# Tuning an antibody Fv against a PemK/MazF family toxin

Our target is a bacterial type II toxin-antitoxin system PemK/MazF family toxin: MKRPSDIIIDDFTDINLRTVVHVPIIVVCKNTSDYPGKYTARLWDIHKKPTRFVLVKEKIEEIRRCIPPHMARFEPESIDDPVIVETWI

Our starting heavy chain (HC) and light chain (LC), each numbered sequentially: VH: QVQLLESGGKLVKPGGSLRLSCAASGFTLSRSNMIWIRQAPGKGLEWISYIYTFEDRTIYADSLMGRFTISRDNAKNSLYLQMNSLRTEDTAVYYCARHSLSRDSSGKFIVYLDHWGQGTLVTVSS VL: DIVMTQSPLSLPVTPGEPASISCRSSQSLEDSNGYSLLEWYLQKPGQSPQLLIYLTSDLLSGVPDRFSGSGSGTDFTLKISRVEAEDAGVYYCMQRTQFPFTFGGGTKVEIK

The two are predicted to dock like this:
Amino acid sequence: MKRPSDIIIDDFTDINLRTVVHVPIIVVCKNTSDYPGKYTARLWDIHKKPTRFVLVKEKIEEIRRCIPPHMARFEPESIDDPVIVETWI
Amino acid sequence: QVQLLESGGKLVKPGGSLRLSCAASGFTLSRSNMIWIRQAPGKGLEWISYIYTFEDRTIYADSLMGRFTISRDNAKNSLYLQMNSLRTEDTAVYYCARHSLSRDSSGKFIVYLDHWGQGTLVTVSS
Amino acid sequence: DIVMTQSPLSLPVTPGEPASISCRSSQSLEDSNGYSLLEWYLQKPGQSPQLLIYLTSDLLSGVPDRFSGSGSGTDFTLKISRVEAEDAGVYYCMQRTQFPFTFGGGTKVEIK
Repeated sequence: MKRPSDIIIDDFTDINLRTVVHVPIIVVCKNTSDYPGKYTARLWDIHKKPTRFVLVKEKIEEIRRCIPPHMARFEPESIDDPVIVETWI
Repeated sequence: QVQLLESGGKLVKPGGSLRLSCAASGFTLSRSNMIWIRQAPGKGLEWISYIYTFEDRTIYADSLMGRFTISRDNAKNSLYLQMNSLRTEDTAVYYCARHSLSRDSSGKFIVYLDHWGQGTLVTVSS
Repeated sequence: DIVMTQSPLSLPVTPGEPASISCRSSQSLEDSNGYSLLEWYLQKPGQSPQLLIYLTSDLLSGVPDRFSGSGSGTDFTLKISRVEAEDAGVYYCMQRTQFPFTFGGGTKVEIK
């Protein structure tokens, strides 16, 4: 039996993220091993590991339209995993 | 080396206008969330305005009542604060700062104002 | 806006003695998981502010372990176990729970 898989969602603006995590962080990646050739946006908690909630899209613009409008975009640091494109907090 | 250098602070009369500049080096300013903060003489710190990397969205402290405008110029790698209808209570040292994301040694996210300029003094007096 | 109130406003301290600074918010900074987005900054004389503590109690890398932060809800405390000369300056708490981010009025730590 496989581990519980990701919960693929359509849009983060449809979810009250504060009911799922305390300090929502959305990490955007490209071409992860689980989603080759795709952009993903995964919900994290600031102190916790990543959640199972993930948004999967073909284009980064589609990801960005699904980010709650009050969140700020941050570019990755040079030491971050190269699949990380941007982080929203 | 990340550096921020504010300039343009001077003495102005009430009702006047002034534009402050913040020259950035060691990073691409347009890729960072930036903030203006001021400190009146003998007083605490007060945030003023914030500019997002995404779509250059801007937000302002309500106390400014629409008198100030934050902007940036990518070609000059510079942040600006246009101040209009200045009042004596706007007398302060004005700082620009970078709002950054990093990781601690355990991989936990840290979001904070990691670099500040030295400040530029604006004096509003008749 | 969330009002942050610090006490004392001025704190003269003998080197080697402990110091304690209080910060109170006008509404709870605590979320359902018990985390508070409260930071402590130090502004040394002639310098810009620098972060010491984030998430109420977590020390930024390079900050000496004589510094500690605690608190929850509306009441927060910064402690220095044994004050040193380089600790002089104005200490600010700041909440980042909701916009606008707001600072306390500052506590000036002076070395006697």

Every structure and binding effect we discuss is a computed prediction, and nothing has been measured.

## Round 1: HC R57F, HC H99V and LC Y35N

The variant with HC R57F, HC H99V and LC Y35N is predicted to bind far worse than its parent, the starting design. In that parent, HC R57 hydrogen-bonds to the backbone of target P69, HC H99 grazes target F74, and LC Y35 rests against target H22 and H47, hydrogen-bonding to the latter. Phenylalanine cannot donate arginine's hydrogen bond, and asparagine lacks tyrosine's ring. But the variant has no reliable pose, and we cannot single out a culprit.

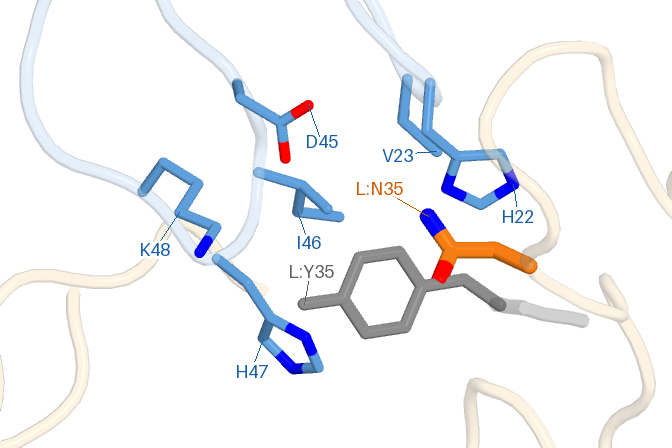
LC Y35N, laid onto the parent's pose near target H22, V23 and H47, with the old side chain gray, the new one orange and target residues blue. Only one of the repeated predictions is pictured each time, with dashes for its possible hydrogen bonds; the discussion ignores those that don't recur across predictions.

## Round 2: HC Y52M, HC R103I and LC D58S

Next, HC Y52M, HC R103I and LC D58S together sharply weaken predicted affinity. Beforehand, HC Y52 covers target A72 and hydrogen-bonds to the backbone of target H70. HC R103 brushes target I84, while LC D58 has no lasting contact. We remove a hydroxyl and two charges at once, and with no trustworthy pose afterward, their effects stay entangled.

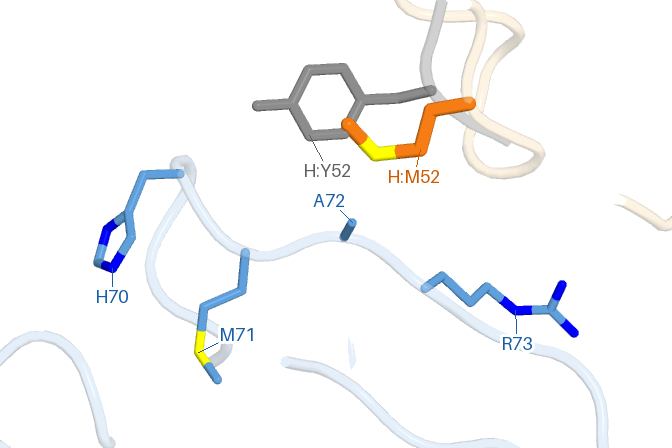
HC Y52M near target H70, M71, A72 and R73.

## Round 3: HC Y52M, LC D31S and LC F101W

With HC Y52M, LC D31S and LC F101W, the Fv is predicted to bind more avidly than the parent. In CDR-H2, methionine gives up the bond to target H70 but stays against target A72. LC S31 lets go of target H22, and LC 101 has no persistent contact with either ring.

Look at the neighbors, though. HC N33 now meets target F74, HC Y50 reaches target A72, and HC T53 adds a hydrogen bond to target R73, although HC V111 leaves F74. Perhaps flexible methionine lets this strand settle closer, but the credit belongs to the trio. This becomes our parent.

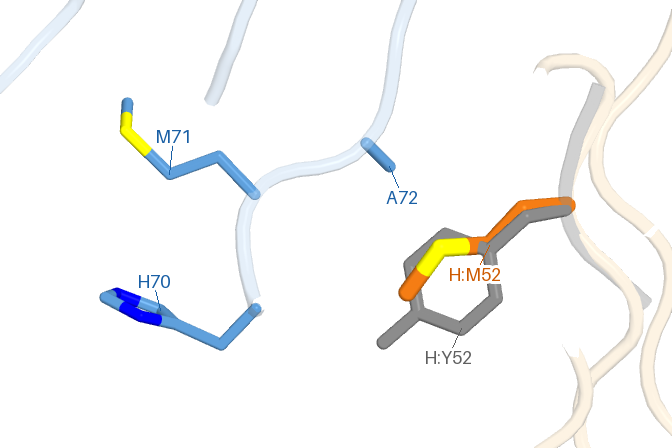
HC Y52M beside target H70, M71 and A72.

## Round 4: HC N33S

HC N33S raises a flag for a large predicted affinity loss. This CDR-H1 asparagine hydrogen-bonds to the backbone of target R73 and lies against target F74. Serine only skims target A72 and R73, and HC T53 loses its new bond too. HC M52 picks up target H70, apparently little compensation. Serine is polar, but probably too short to reach the strand.

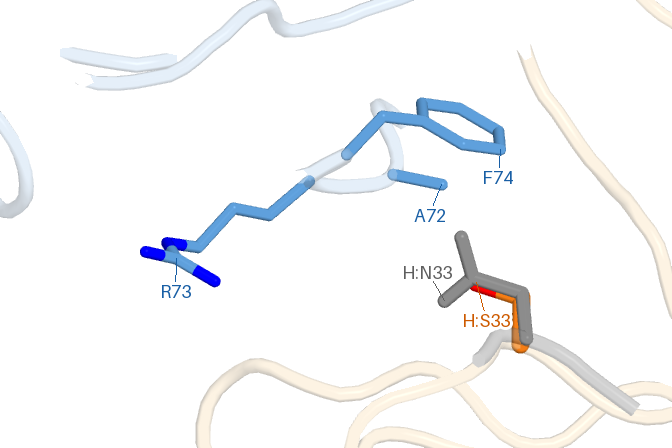
HC N33S with target A72, R73 and F74.

## Round 5: LC Y35H

Predicted binding for LC Y35H parallels the parent's. Here in CDR-L1, tyrosine spans target H22, V23 and H47, whereas histidine retains only H47. A smaller aromatic ring seems sufficient. We keep the tyrosine, since only improvements carry forward.

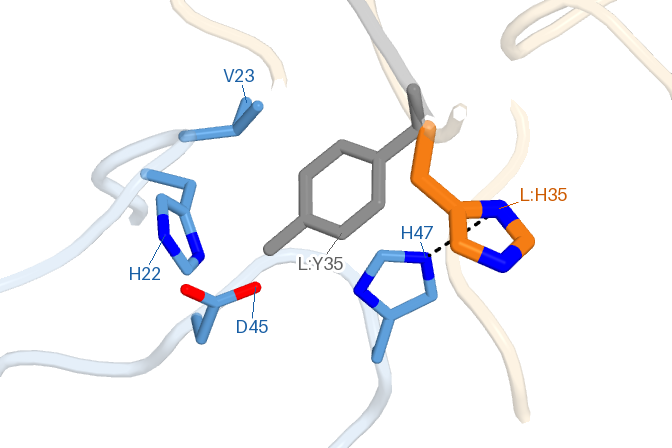
LC Y35H among target H22, V23, D45 and H47.

## Round 6: LC L55V

Now take LC L55V, which leaves predicted affinity about as it is. The CDR-L2 leucine sits against target I46, while the shorter valine merely brushes I46 and H47. LC S31 meanwhile gains contact with target H22. This hydrophobic contact appears to tolerate some loosening.

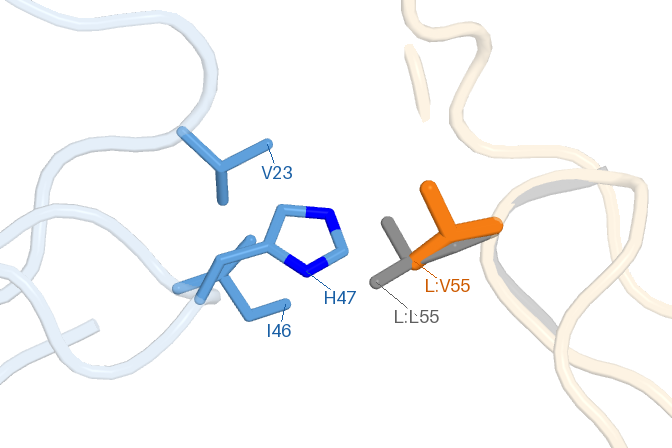
LC L55V near target V23, I46 and H47.

## Round 7: HC T53W

The HC T53W variant is expected to bind far less avidly than the parent, and it yields no credible pose. This CDR-H2 threonine hydrogen-bonds to target R73, including its backbone. Tryptophan removes the hydroxyl and adds a bulky double ring, so lost bonding and crowding are both plausible causes.

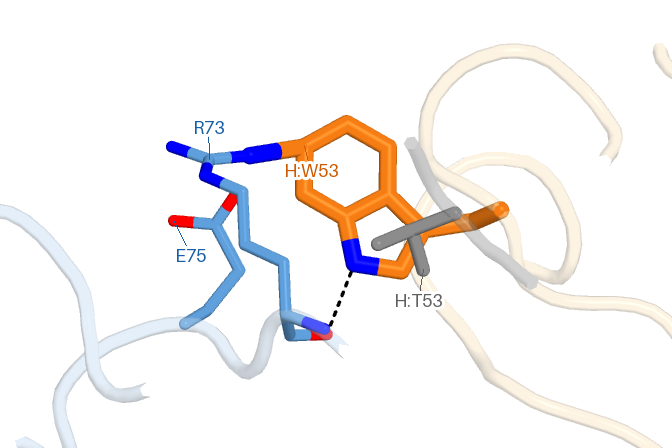
HC T53W beside target R73 and E75.

## Round 8: LC F99Y

For LC F99Y, we flag a predicted affinity gain. The CDR-L3 phenylalanine has no sustained target contact, while tyrosine just reaches target H70, and HC V111 returns to target F74. The added hydroxyl may suit a spot beside a polar histidine, though so light a touch hardly explains the gain. We adopt this as the parent.

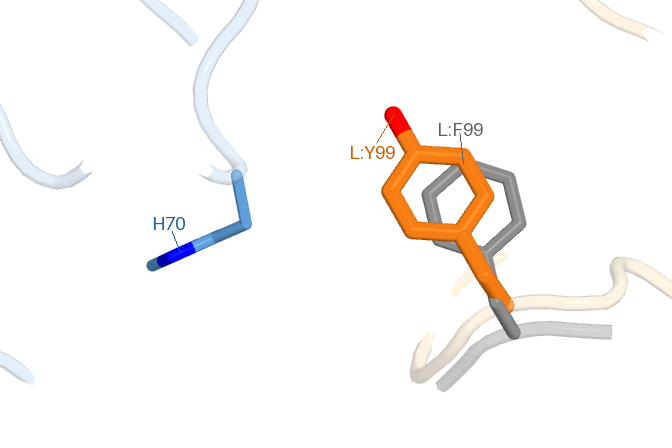
LC F99Y next to target H70.

## Round 9: HC N33S, HC L101A and LC Y35R

Combining HC N33S, HC L101A and LC Y35R gives predicted binding far below the parent's, with no dependable pose. We already know that N33S alone is costly in the model. On top of that, alanine truncates a CDR-H3 leucine nestled against target F74, T87 and I89, and arginine puts a charge where LC Y35 meets target H47. Either could hurt, but this round cannot show it.

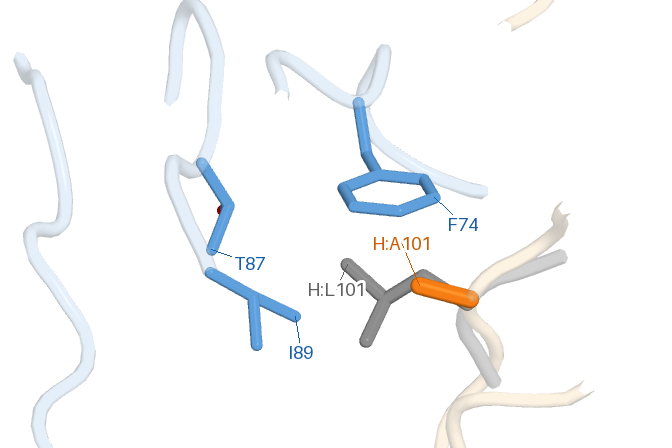
HC L101A with target F74, T87 and I89.

## Round 10: HC F54Y

HC F54Y, in CDR-H2, leaves modelled affinity essentially unchanged. Both rings lie against target R64, R73 and W88, an arginine-and-tryptophan surface that suits aromatics. The hydroxyl brings no evident benefit. Elsewhere, a hydrogen bond that the parent now makes between LC D58 and target H47 disappears.

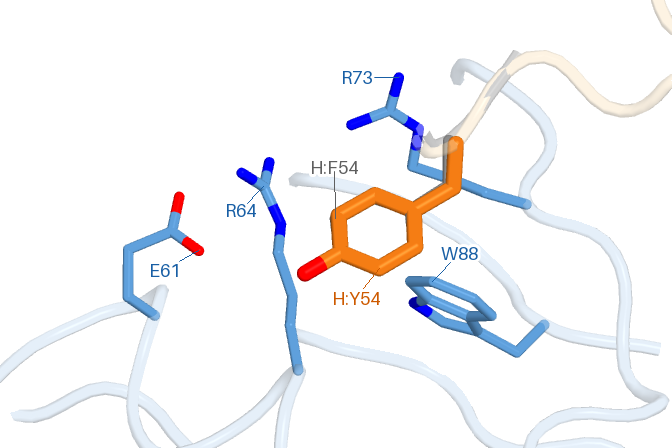
HC F54Y among target E61, R64, R73 and W88.

## Round 11: HC S100T

The HC S100T variant is expected to bind about as well as the parent. Serine and threonine both only graze target F74, so the extra methyl in CDR-H3 seems to find little to do. The LC D58 bond to target H47 drops out again, at no clear cost.

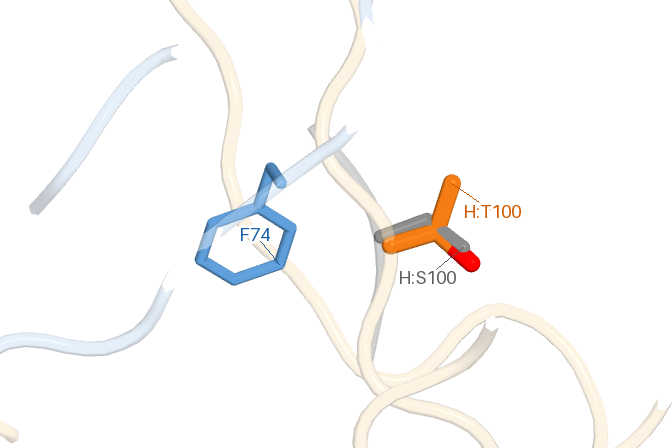
HC S100T near target F74.

## Round 12: HC L101M, HC S102T and LC Y35F

We flag HC L101M, HC S102T and LC Y35F as probably making no difference to predicted affinity. Methionine preserves leucine's contacts with target F74, T87 and I89. Threonine turns a glancing contact with target E77 into a hydrogen bond, and phenylalanine touches target H22 as well as H47. HC F109 gains a backbone-to-backbone bond with target I46, while LC D58 loses its bond to H47. Notice that added contacts need not make a better design. The parent stays.

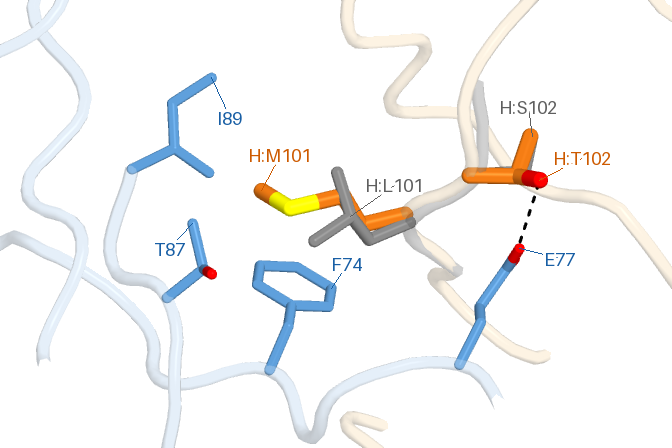
HC L101M and HC S102T with target F74, E77, T87 and I89.

## Round 13: HC H99R

HC H99R falls far short of the parent in predicted binding. Both histidine and arginine lie against target F74, so we look beyond this CDR-H3 position. HC T53 loses its hydrogen bonds to target R73, and HC F109 leaves target W44, though LC Y99 closes on target H70. A long, charged side chain may fit poorly by this hydrophobic patch and unsettle its neighbors.

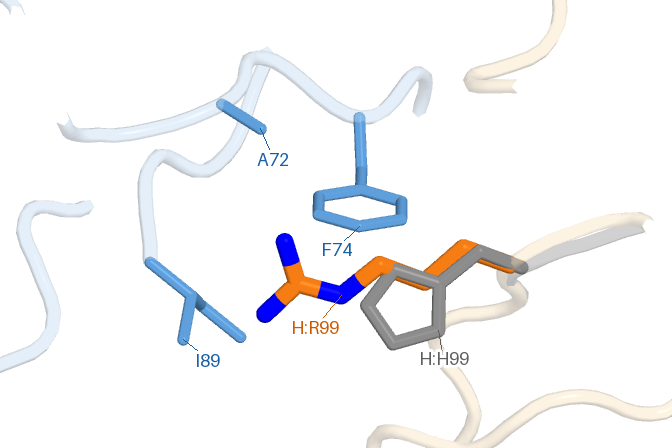
HC H99R near target A72, F74 and I89.

## Round 14: LC L37I

With LC L37I, computed affinity stays about where it is. Leucine and isoleucine both touch target V23 from CDR-L1. They match in size and hydrophobicity, and the branching seems to matter little.

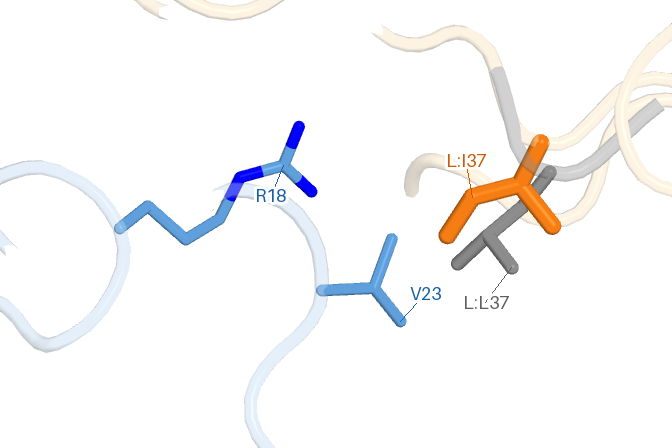
LC L37I beside target R18 and V23.

## Round 15: LC E30G

The LC E30G variant is predicted to bind more avidly than the parent. Glutamate lies along target R18 and forms a salt bridge with it, whereas glycine keeps no stable contact. Yet nearby LC Y35 gains contact with target V23 and a hydrogen bond to target D45, while LC D58 releases target H47. Glycine may free CDR-L1 to seat itself better, which could outweigh the salt bridge. This is our new parent.

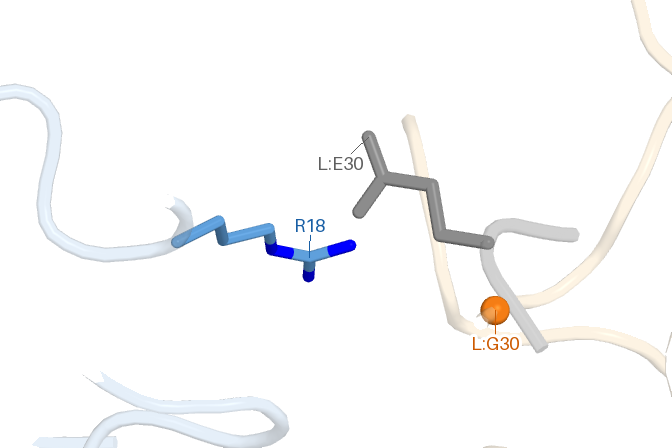
LC E30G next to target R18.

## Round 16: HC H99R

On this parent, HC H99R draws a flag for a predicted affinity loss, clear but smaller than in round 13. Arginine again keeps histidine's contact with target F74. This time no other contacts change, so they do not explain the loss, and the disruption we saw earlier is unlikely to be the whole story.

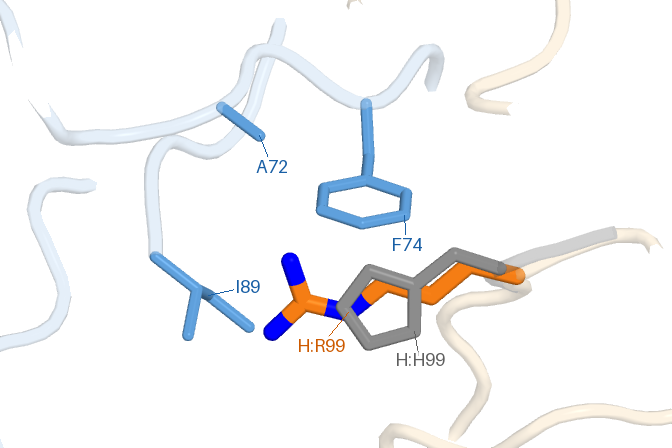
HC H99R with target A72, F74 and I89.

## Round 17: HC H99R, HC K108N and LC L60H

Together, HC H99R, HC K108N and LC L60H underperform the parent in predicted binding. HC 99 still meets target F74, asparagine keeps lysine's contact with target H47, and LC 60 stays off the target either way. The contacts offer no explanation. H99R could account for the drop, and its companions do not rescue it.

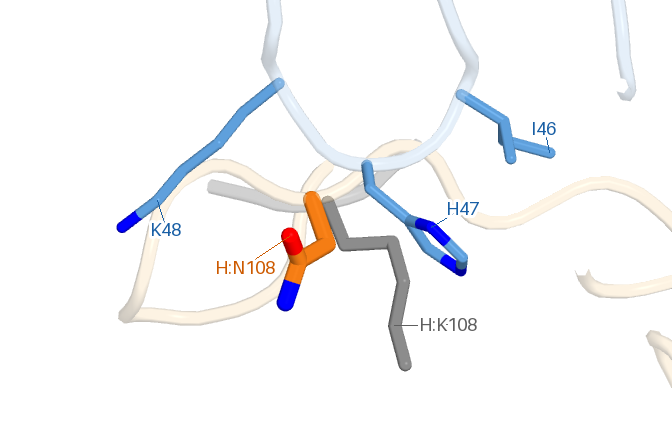
HC K108N near target I46, H47 and K48.

## What this target wants

Our best design comes from round 15 and carries HC Y52M with LC E30G, D31S, F99Y and F101W. It has a confidently modelled interface and is predicted to bind far better than the start.

Here are its sequences: VH: QVQLLESGGKLVKPGGSLRLSCAASGFTLSRSNMIWIRQAPGKGLEWISYIMTFEDRTIYADSLMGRFTISRDNAKNSLYLQMNSLRTEDTAVYYCARHSLSRDSSGKFIVYLDHWGQGTLVTVSS VL: DIVMTQSPLSLPVTPGEPASISCRSSQSLGSSNGYSLLEWYLQKPGQSPQLLIYLTSDLLSGVPDRFSGSGSGTDFTLKISRVEAEDAGVYYCMQRTQYPWTFGGGTKVEIK

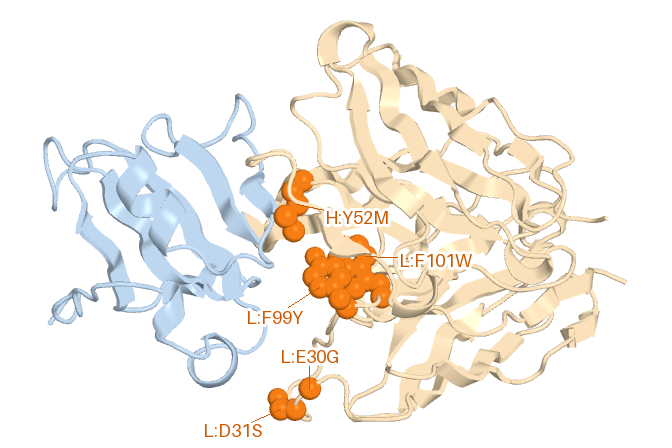
The whole final complex, with the target pale blue, the binder pale orange and side chains that differ from the start as orange spheres.

So what do the predictions favor? First, a close fit to the target strand from A72 to F74. Keep asparagine at HC 33 and threonine at HC 53 to hydrogen-bond with target R73, and an aromatic at HC 54 against target R64, R73 and W88. Methionine at HC 52, beside target H70 to A72, works in the right company.

Second, they favor covering target F74 and I89 with hydrophobic side chains: leucine or methionine at HC 101, alongside HC V111, with histidine retained at HC 99. The final model also has salt bridges from HC R31 to target E75 and HC R103 to target D80, though neither is tested alone.

Third, they favor an aromatic at LC 35 by target H22 and H47, with aliphatic residues at LC 37 and 55 for target V23 and I46. Glycine is preferred to glutamate at LC 30, and tyrosine to phenylalanine at LC 99.

The predictions argue against shortening HC 33 to serine, crowding HC 53 with tryptophan or putting arginine at HC 99. And they caution us against keeping a salt bridge for its own sake, because the fit of the whole loop may matter more.